A binder for this site has to satisfy charged and oily side chains at once. The target is a BMERB domain-containing protein from Caenorhabditis, and the surface in question is helical, with acidic residues toward one end, basic residues toward the other and hydrophobic groups among them. Burying a charge costs it its water, so the binder must offer something in return.

The target sequence: MSIDRGRSGTMERRQRLHDLVDLREELRDLQANLEHEELRFADAVKKRSSIMNRTDQEDSEDEDHFLESLRITEENIHSHRQKIMEIQGKIIDKKESILSLEILVKLEENR

The starting binder, a nanobody: QVQLQESGGGLVQAGGSLRLSCAASGNTDLIFSMGWYRQAPGKEREFVAAILSGGSTNYADSVKGRFTISRDNAKNTVYLQMNSLKPEDTAVYYCASFMGTYWGQGTQVTVSS

In silico complex, binder last:
């Protein structure tokens, strides 16, 4: 009984420790992906500022290129913003999962 | 909800320095990256600097080499060190979450000739 309980608990704890390693790796990947998207968002914002600060004389063709450039830049900003918000949500959820599992592992250490 | 409070603005001579601070409070777990934006009279608000979630920094070309963004996570505070200030840097400076969800009220920086 106690030997069987001890072995079952040891296997259960070992599985939880493996799960923690996996979750922490996934968190690191999400954090790297977040920073990648943030860099692309920063580039899009800087390009928008460059477009908005032009002082050249406008004509019909130059105005059409300006508006198209701005439209593309605004779409890129929107796309990267959405991806960033999605990744941030996944990071928050992953951190909560890690914390919950860490608490379980801690409780088992005190047995 | 997150509250952002800027400080450190003021009047300074050209060539001088200022250090802006942005203290975050409230649910700061929702803040991954922070940035500074500025708006001069009659101009569109423009990006100045950001510190990203991994600690990487990004700057507008007009301030690169003169401004430095940094973060103290223990204090939930982001700083903007502004050196070699020019009259063209005169603006209201806003602290914001990088995605633009949360904004401070702004702090005036005036650089006189």
């Amino acid at each position: 009984m106690s030997i069987d309980r001890g072995r079952s608990g040891t296997m259960e704890r070992r599985q939880r420790l493996h799960d923690l390693v996996d979750l922490r790796e996934e968190l690191r990947d999400l954090q790297a992906n977040l920073e990648h998207e943030e860099l692309r968002f920063a580039d899009a914002v800087k390009k928008r500022s460059s477009i908005m600060n032009r002082t050249d004389q406008e004509d019909s063709e130059d105005e059409d290129h300006f508006l198209e450039s701005l439209r593309i830049t605004e779409e890129n900003i929107h796309s990267h913003r959405q991806k960033i918000m999605e990744i941030q949500g996944k990071i928050i959820d992953k951190k909560e999962s890690i914390l919950s599992l860490e608490i379980l592992v801690k409780l088992e250490e005190n047995r | 909800q997150v509250q952002l409070q800027e400080s450190g603005g003021g009047l300074v001579q050209a060539g001088g320095s200022l250090r802006l601070s942005c203290a975050a409070s409230g649910n700061t777990d929702l803040i991954f990256s922070m940035g500074w934006y500025r708006q001069a009279p009659g101009k569109e608000r423009e990006f100045v600097a950001a510190i990203l979630s991994g600690g990487s920094t990004n700057y507008a070309d007009s301030v690169k080499g003169r401004f430095t963004i940094s973060r103290d996570n223990a204090k939930n505070t982001v700083y903007l060190q502004m050196n070699s200030l020019k009259p063209e840097d005169t603006a209201v400076y806003y602290c914001a979450s990088f995605m633009g969800t949360y904004w401070g009220q702004g702090t005036q920086v005036t650089v006189s000739s």

Numbering runs sequentially along each chain, without an antibody scheme. Every structure and every effect on binding described here is computed, not measured.

At the start, the binder's CDR1 and CDR2 loops hydrogen-bond to the target's E35, E38 and K46. CDR3 lies against the target's F41, A42, R81 and I84, and the framework reaches its V45 and M52. All mutations are in the binder.

## Mutant 1: S56G, G100E

Checked in silico, S56G with G100E looks like a large upgrade. In CDR3, G100 has no lasting contact, whereas E100 forms salt bridges with the target's R48 and R81. Framework Y37 also settles against the target's V45. In CDR2, glycine at 56 gives up serine's hydrogen bonds to the target's E35. A carboxylate between two arginines is the likeliest source of the gain, though the mutations are not separated. Both are carried forward in the running best.

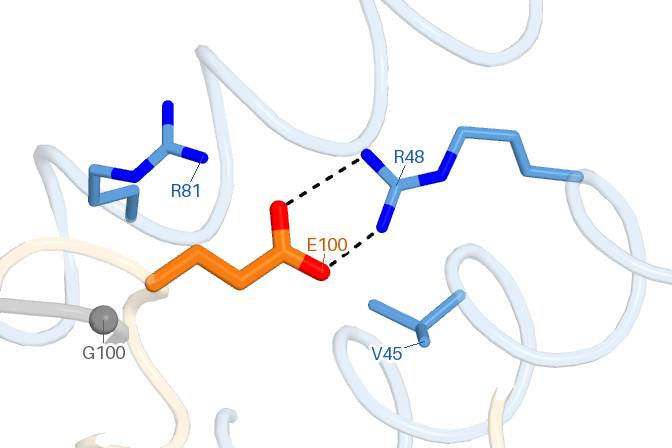
G100E beside the target's V45, R48 and R81, with the old side chain in gray, the new one in orange and target residues in blue. These views use one predicted model apiece and draw its polar contacts as dashes; a bond that most other predictions lack is treated as absent in the text.

## Mutant 2: N58D, M99L, E100G

Predicted binding after N58D, M99L and E100G is reduced. D58 turns a hydrogen bond with the target's K46 into a salt bridge, and L99 keeps methionine's contacts while adding the target's F41. But G100 forfeits both arginine bridges, and framework contacts with the target's V45 and M52 disappear. These losses appear to outweigh the new ion pair.

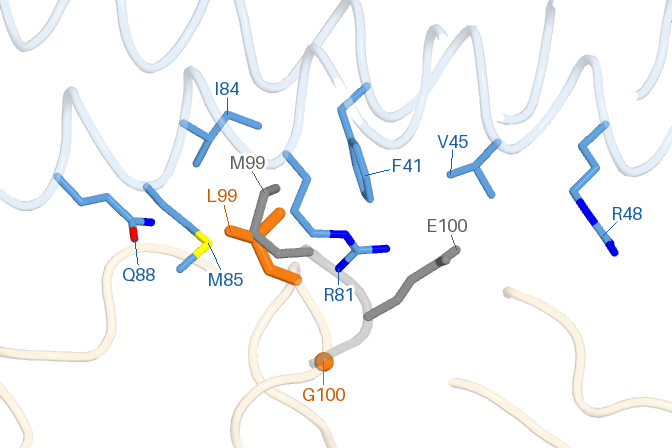
M99L and E100G near the target's F41, R48, R81 and I84.

## Mutant 3: D29I, N58W, M99Y

Modelled binding with D29I, N58W and M99Y worsens sharply. No reliable pose emerges, so only the old contacts can be read. D29 grazes the target's I92, N58 meets its A42 and K46, and M99 lies on its R81 and I84. Two large rings may crowd the interface, but neither can be singled out.

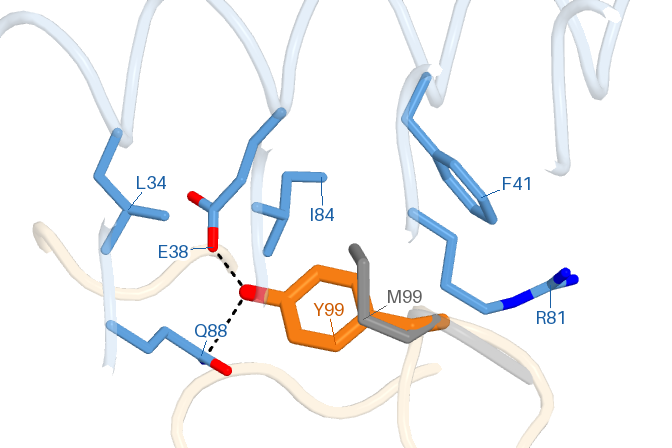
M99Y with the target's F41, R81, I84 and Q88.

## Mutant 4: S53F, F98L, M99A

In silico, S53F, F98L and M99A look like a downgrade. S53 hydrogen-bonds to the target's E38 through both backbone and side chain; F53 loses both bonds and rests on the target's Q31. L98 still touches the target's F41 and picks up E38, but leaves A42. A99 keeps the backbone bond to the target's R81 without methionine's packing. Both polar and nonpolar losses could contribute.

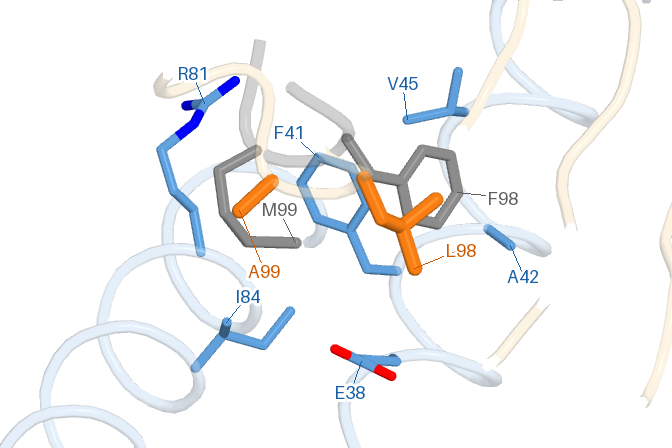
M99A and F98L facing the target's E38, F41, A42, R81 and I84.

## Mutant 5: S53F, N58Y, E100G

After S53F, N58Y and E100G, predicted binding is greatly reduced. The complex has no dependable geometry. The mutations remove the side chains that bond to the target's E38, K46 and arginine pair, so polar anchors across the whole site probably weaken together.

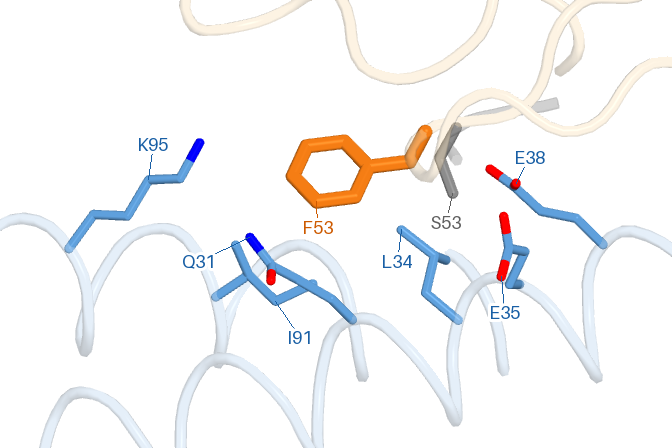
S53F near the target's Q31, L34, E35 and E38.

## Mutant 6: S33H, S53W

Binding with S33H and S53W is predicted to worsen greatly. Both serines hydrogen-bond to the target's E38 in the running best, and with rings in their place the binder cannot be positioned with confidence. Histidine and tryptophan can donate hydrogen bonds too, so size and geometry are the likelier problem.

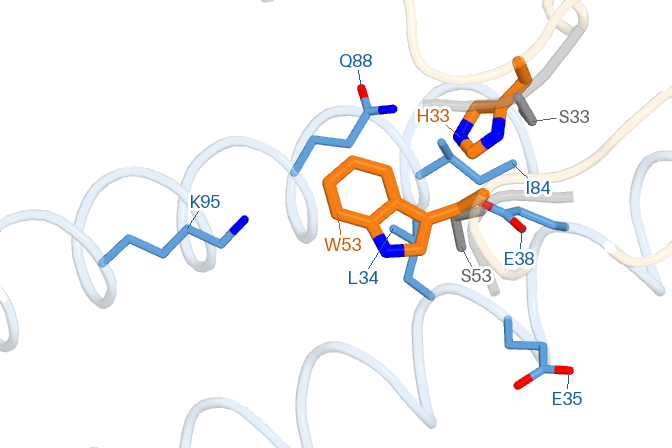
S53W and S33H around the target's L34, E35 and E38.

## Mutant 7: L52A, S53T, N58L

Checked computationally, L52A, S53T and N58L look like an upgrade. A52 still covers the target's E38 and L39, and T53 preserves both bonds to E38. L58 trades a hydrogen bond for packing along the target's A42, D43 and K46; a lysine's hydrocarbon stem is a reasonable partner for leucine.

Elsewhere, binder G56 gains a backbone bond to the target's E35 and binder D61 pairs with its K46, while binder F32 leaves the target's L34 and I91. CDR2 may be seating better as a whole. All three mutations join the running best.

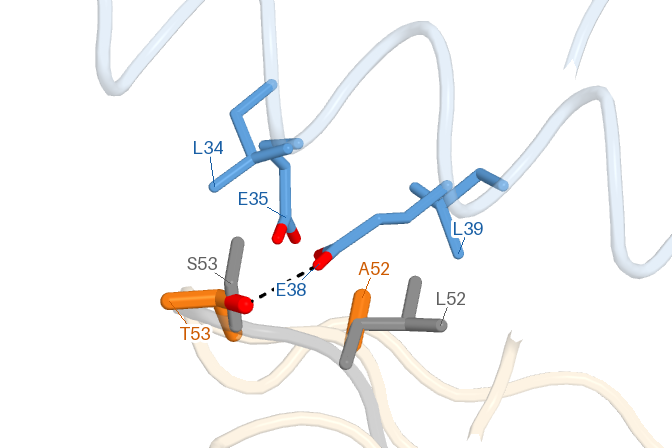
S53T and L52A against the target's L34, E35, E38 and L39.

## Mutant 8: S33T, G54K, L58F

Computed binding after S33T, G54K and L58F falls steeply. T33 adds hydrogen bonds to the target's E38, and F58 touches the same residues as leucine. K54, however, loses glycine's backbone bond to the target's E35 and lies against its Q31. Binder A52 and T53 also lose the target's L39 and L34, respectively. The loop may be displaced, though the contacts only partly explain so large a drop.

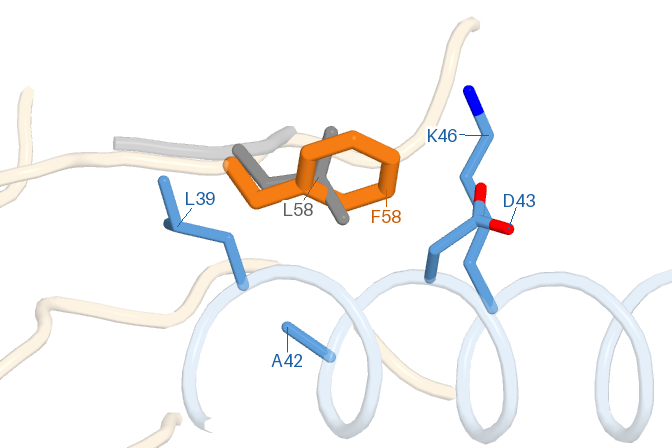
L58F alongside the target's L39, A42, D43 and K46.

## Mutant 9: T53D, G55E, L58Q

With T53D, G55E and L58Q, expected binding worsens markedly. No trustworthy pose is found. T53 bonds to the target's E38 and G55 skims its E35, so the new acids would probably face like charges. Glutamine also replaces the leucine that covers the target's A42.

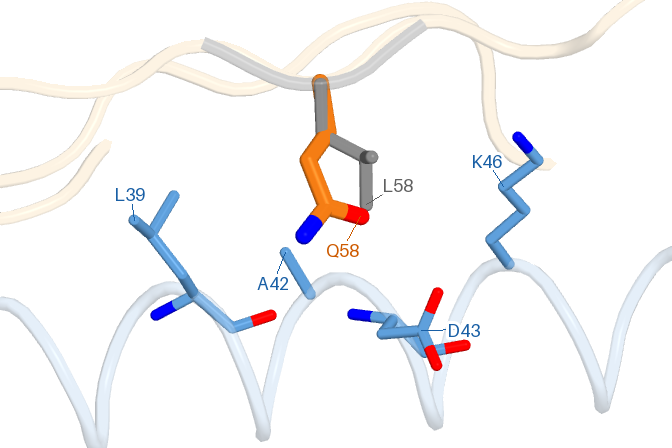
L58Q, overlaid on the earlier design's pose, with the target's A42, D43 and K46.

## Mutant 10: L30F, G55L, E100R

In silico, L30F, G55L and E100R look like a major downgrade. The binder's placement becomes uncertain. R100 would put a positive charge where glutamate bridges the target's R48 and R81, making repulsion a natural suspect. Added bulk at 30, beside the target's I92, or at 55, near its E35, could also matter.

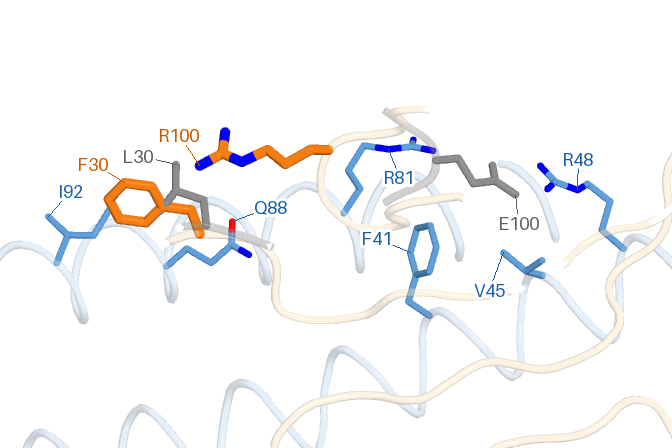
E100R and L30F, superimposed on the earlier design's pose, near the target's R48, R81 and I92.

## Mutant 11: A50R, G54R, F98H

Predicted binding after A50R, G54R and F98H is much reduced. Again the pose is unresolved. A50 sits just at the target's A42, G54 bonds to its E35 through the backbone, and F98 covers its E38 and A42. Arginine might seem suited to nearby acids, but it may not fit where such small residues stand.

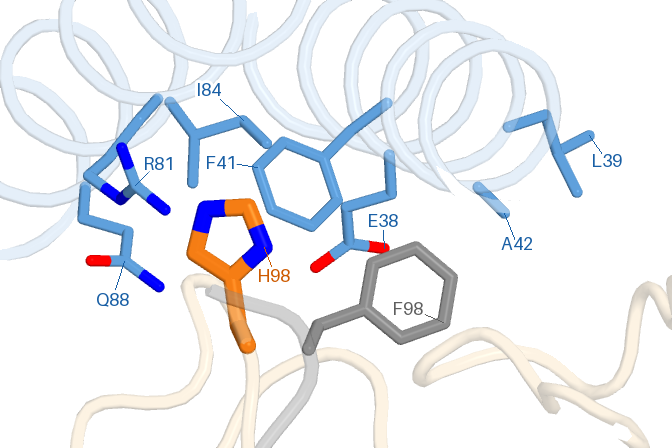
F98H, placed on the earlier design's pose, beside the target's E38, F41 and A42.

## Mutant 12: S33R, F98W

Modelled binding with S33R and F98W deteriorates badly. S33 and F98 both rest on the target's E38, and enlarging them together leaves no convincing complex. Crowding around that glutamate is plausible, despite arginine's complementary charge.

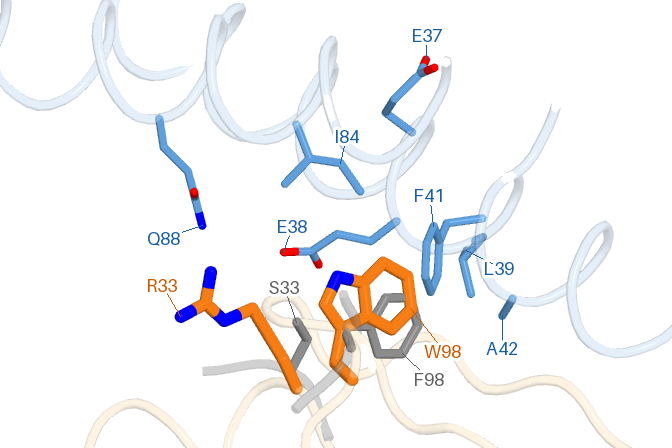
F98W and S33R with the target's E37, E38, F41 and A42.

## Mutant 13: Y59M, M99F

Checked in silico, Y59M with M99F looks like a wash. Position 59 bonds to the target's K46 through its backbone, which methionine supplies just as well. F99 keeps the contacts with the target's R81, I84 and M85 and extends to Q88. A ring is evidently tolerated here, but the running best stays as it is.

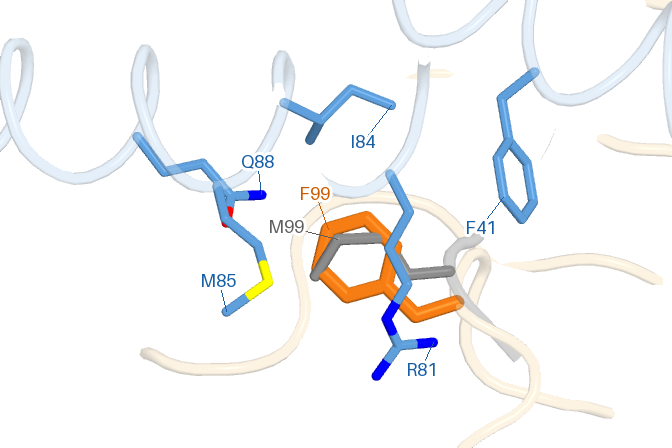
M99F among the target's F41, R81, I84, M85 and Q88.

## Mutant 14: D29F, Y59M, F98Q

After D29F, Y59M and F98Q, predicted binding is improved. Position 29 has no persistent contact before or after, and M59 retains the backbone bond to the target's K46. Q98 only brushes the target's E38, I84 and Q88, where phenylalanine packed on E38 and A42. Binder T53 also loses the target's L34. The contacts do not explain the gain. All three mutations are carried forward.

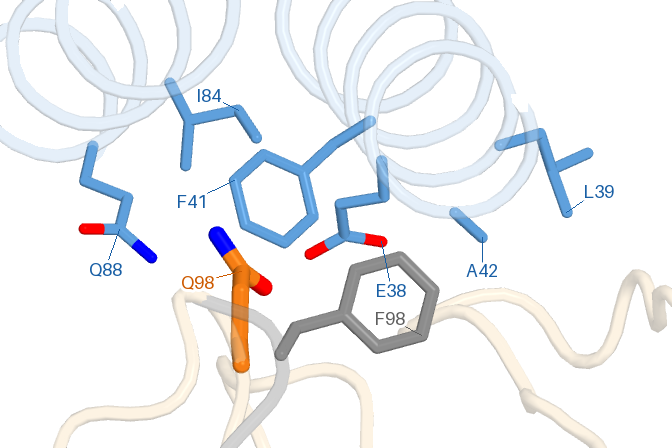
F98Q near the target's E38, A42, I84 and Q88.

## Mutant 15: S33R, T53R, G55D

Binding with S33R, T53R and G55D is computed to worsen severely. No credible pose remains. Two long arginines replace the compact residues at the target's E38, and an aspartate arrives near its E35. Crowding and repulsion are both possible causes.

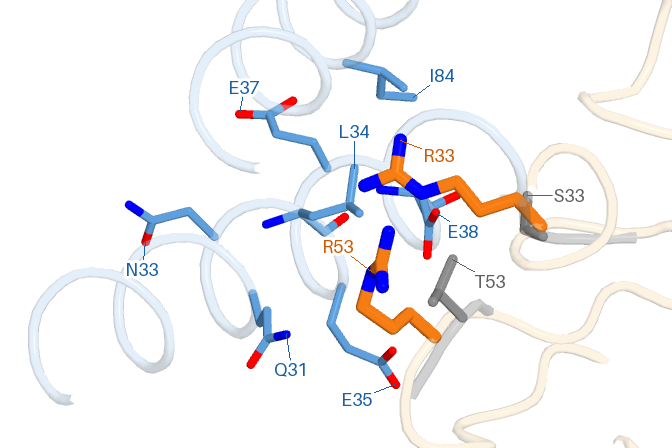
S33R and T53R, mapped onto the earlier design's pose, around the target's L34, E35 and E38.

## Mutant 16: F32E, G56Y

In silico, F32E with G56Y looks like a large downgrade. Y56 keeps the backbone bond to the target's E35 and adds packing on E35 and L39. Binder Q98 gains contacts with the target's E38 and F41. F32 lightly touches the target's E38 and Q88, while E32 grazes only Q88. These contacts do not account for the loss; an extra acid near E38, or strain from replacing a loop glycine, might.

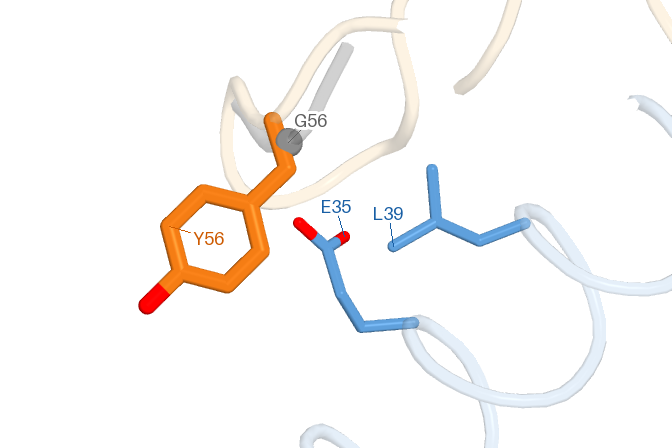
G56Y next to the target's E35 and L39.

## What the predictions favor

The best design overall is mutant 14, carrying D29F, L52A, S53T, S56G, N58L, Y59M, F98Q and G100E. It is predicted to bind far better than the start, with a confidently modelled interface.

Its sequence: QVQLQESGGGLVQAGGSLRLSCAASGNTFLIFSMGWYRQAPGKEREFVAAIATGGGTLMADSVKGRFTISRDNAKNTVYLQMNSLKPEDTAVYYCASQMETYWGQGTQVTVSS

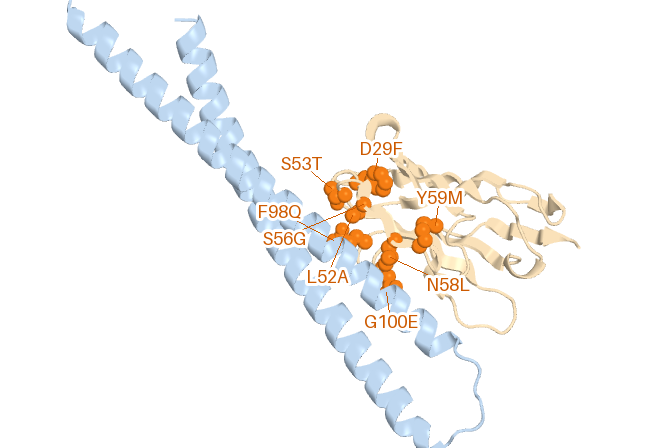
The final complex, with the target in pale blue, the binder in pale orange and side chains that differ from the start as orange spheres.

At the target's E35 and E38, the predictions favor compact binder residues: serine at 33, alanine at 52, a small hydroxyl side chain at 53, and glycines at 54 and 56, whose backbones bond to E35. At the basic end they favor acids, with binder D61 meeting the target's K46 and binder E100 its R48.

Nonpolar packing completes the interface. Binder L58 lies along the target's A42, D43 and K46, and binder Y37 and F47 cover its V45. Methionine or phenylalanine at 99 suits the target's R81, I84 and M85, while position 98 need not be aromatic.

The changes to avoid, all judged in combinations, are rings or arginines at 33 and 53, long side chains at 54, new acids facing the target's E35 and E38, and loss or reversal of the charge at 100.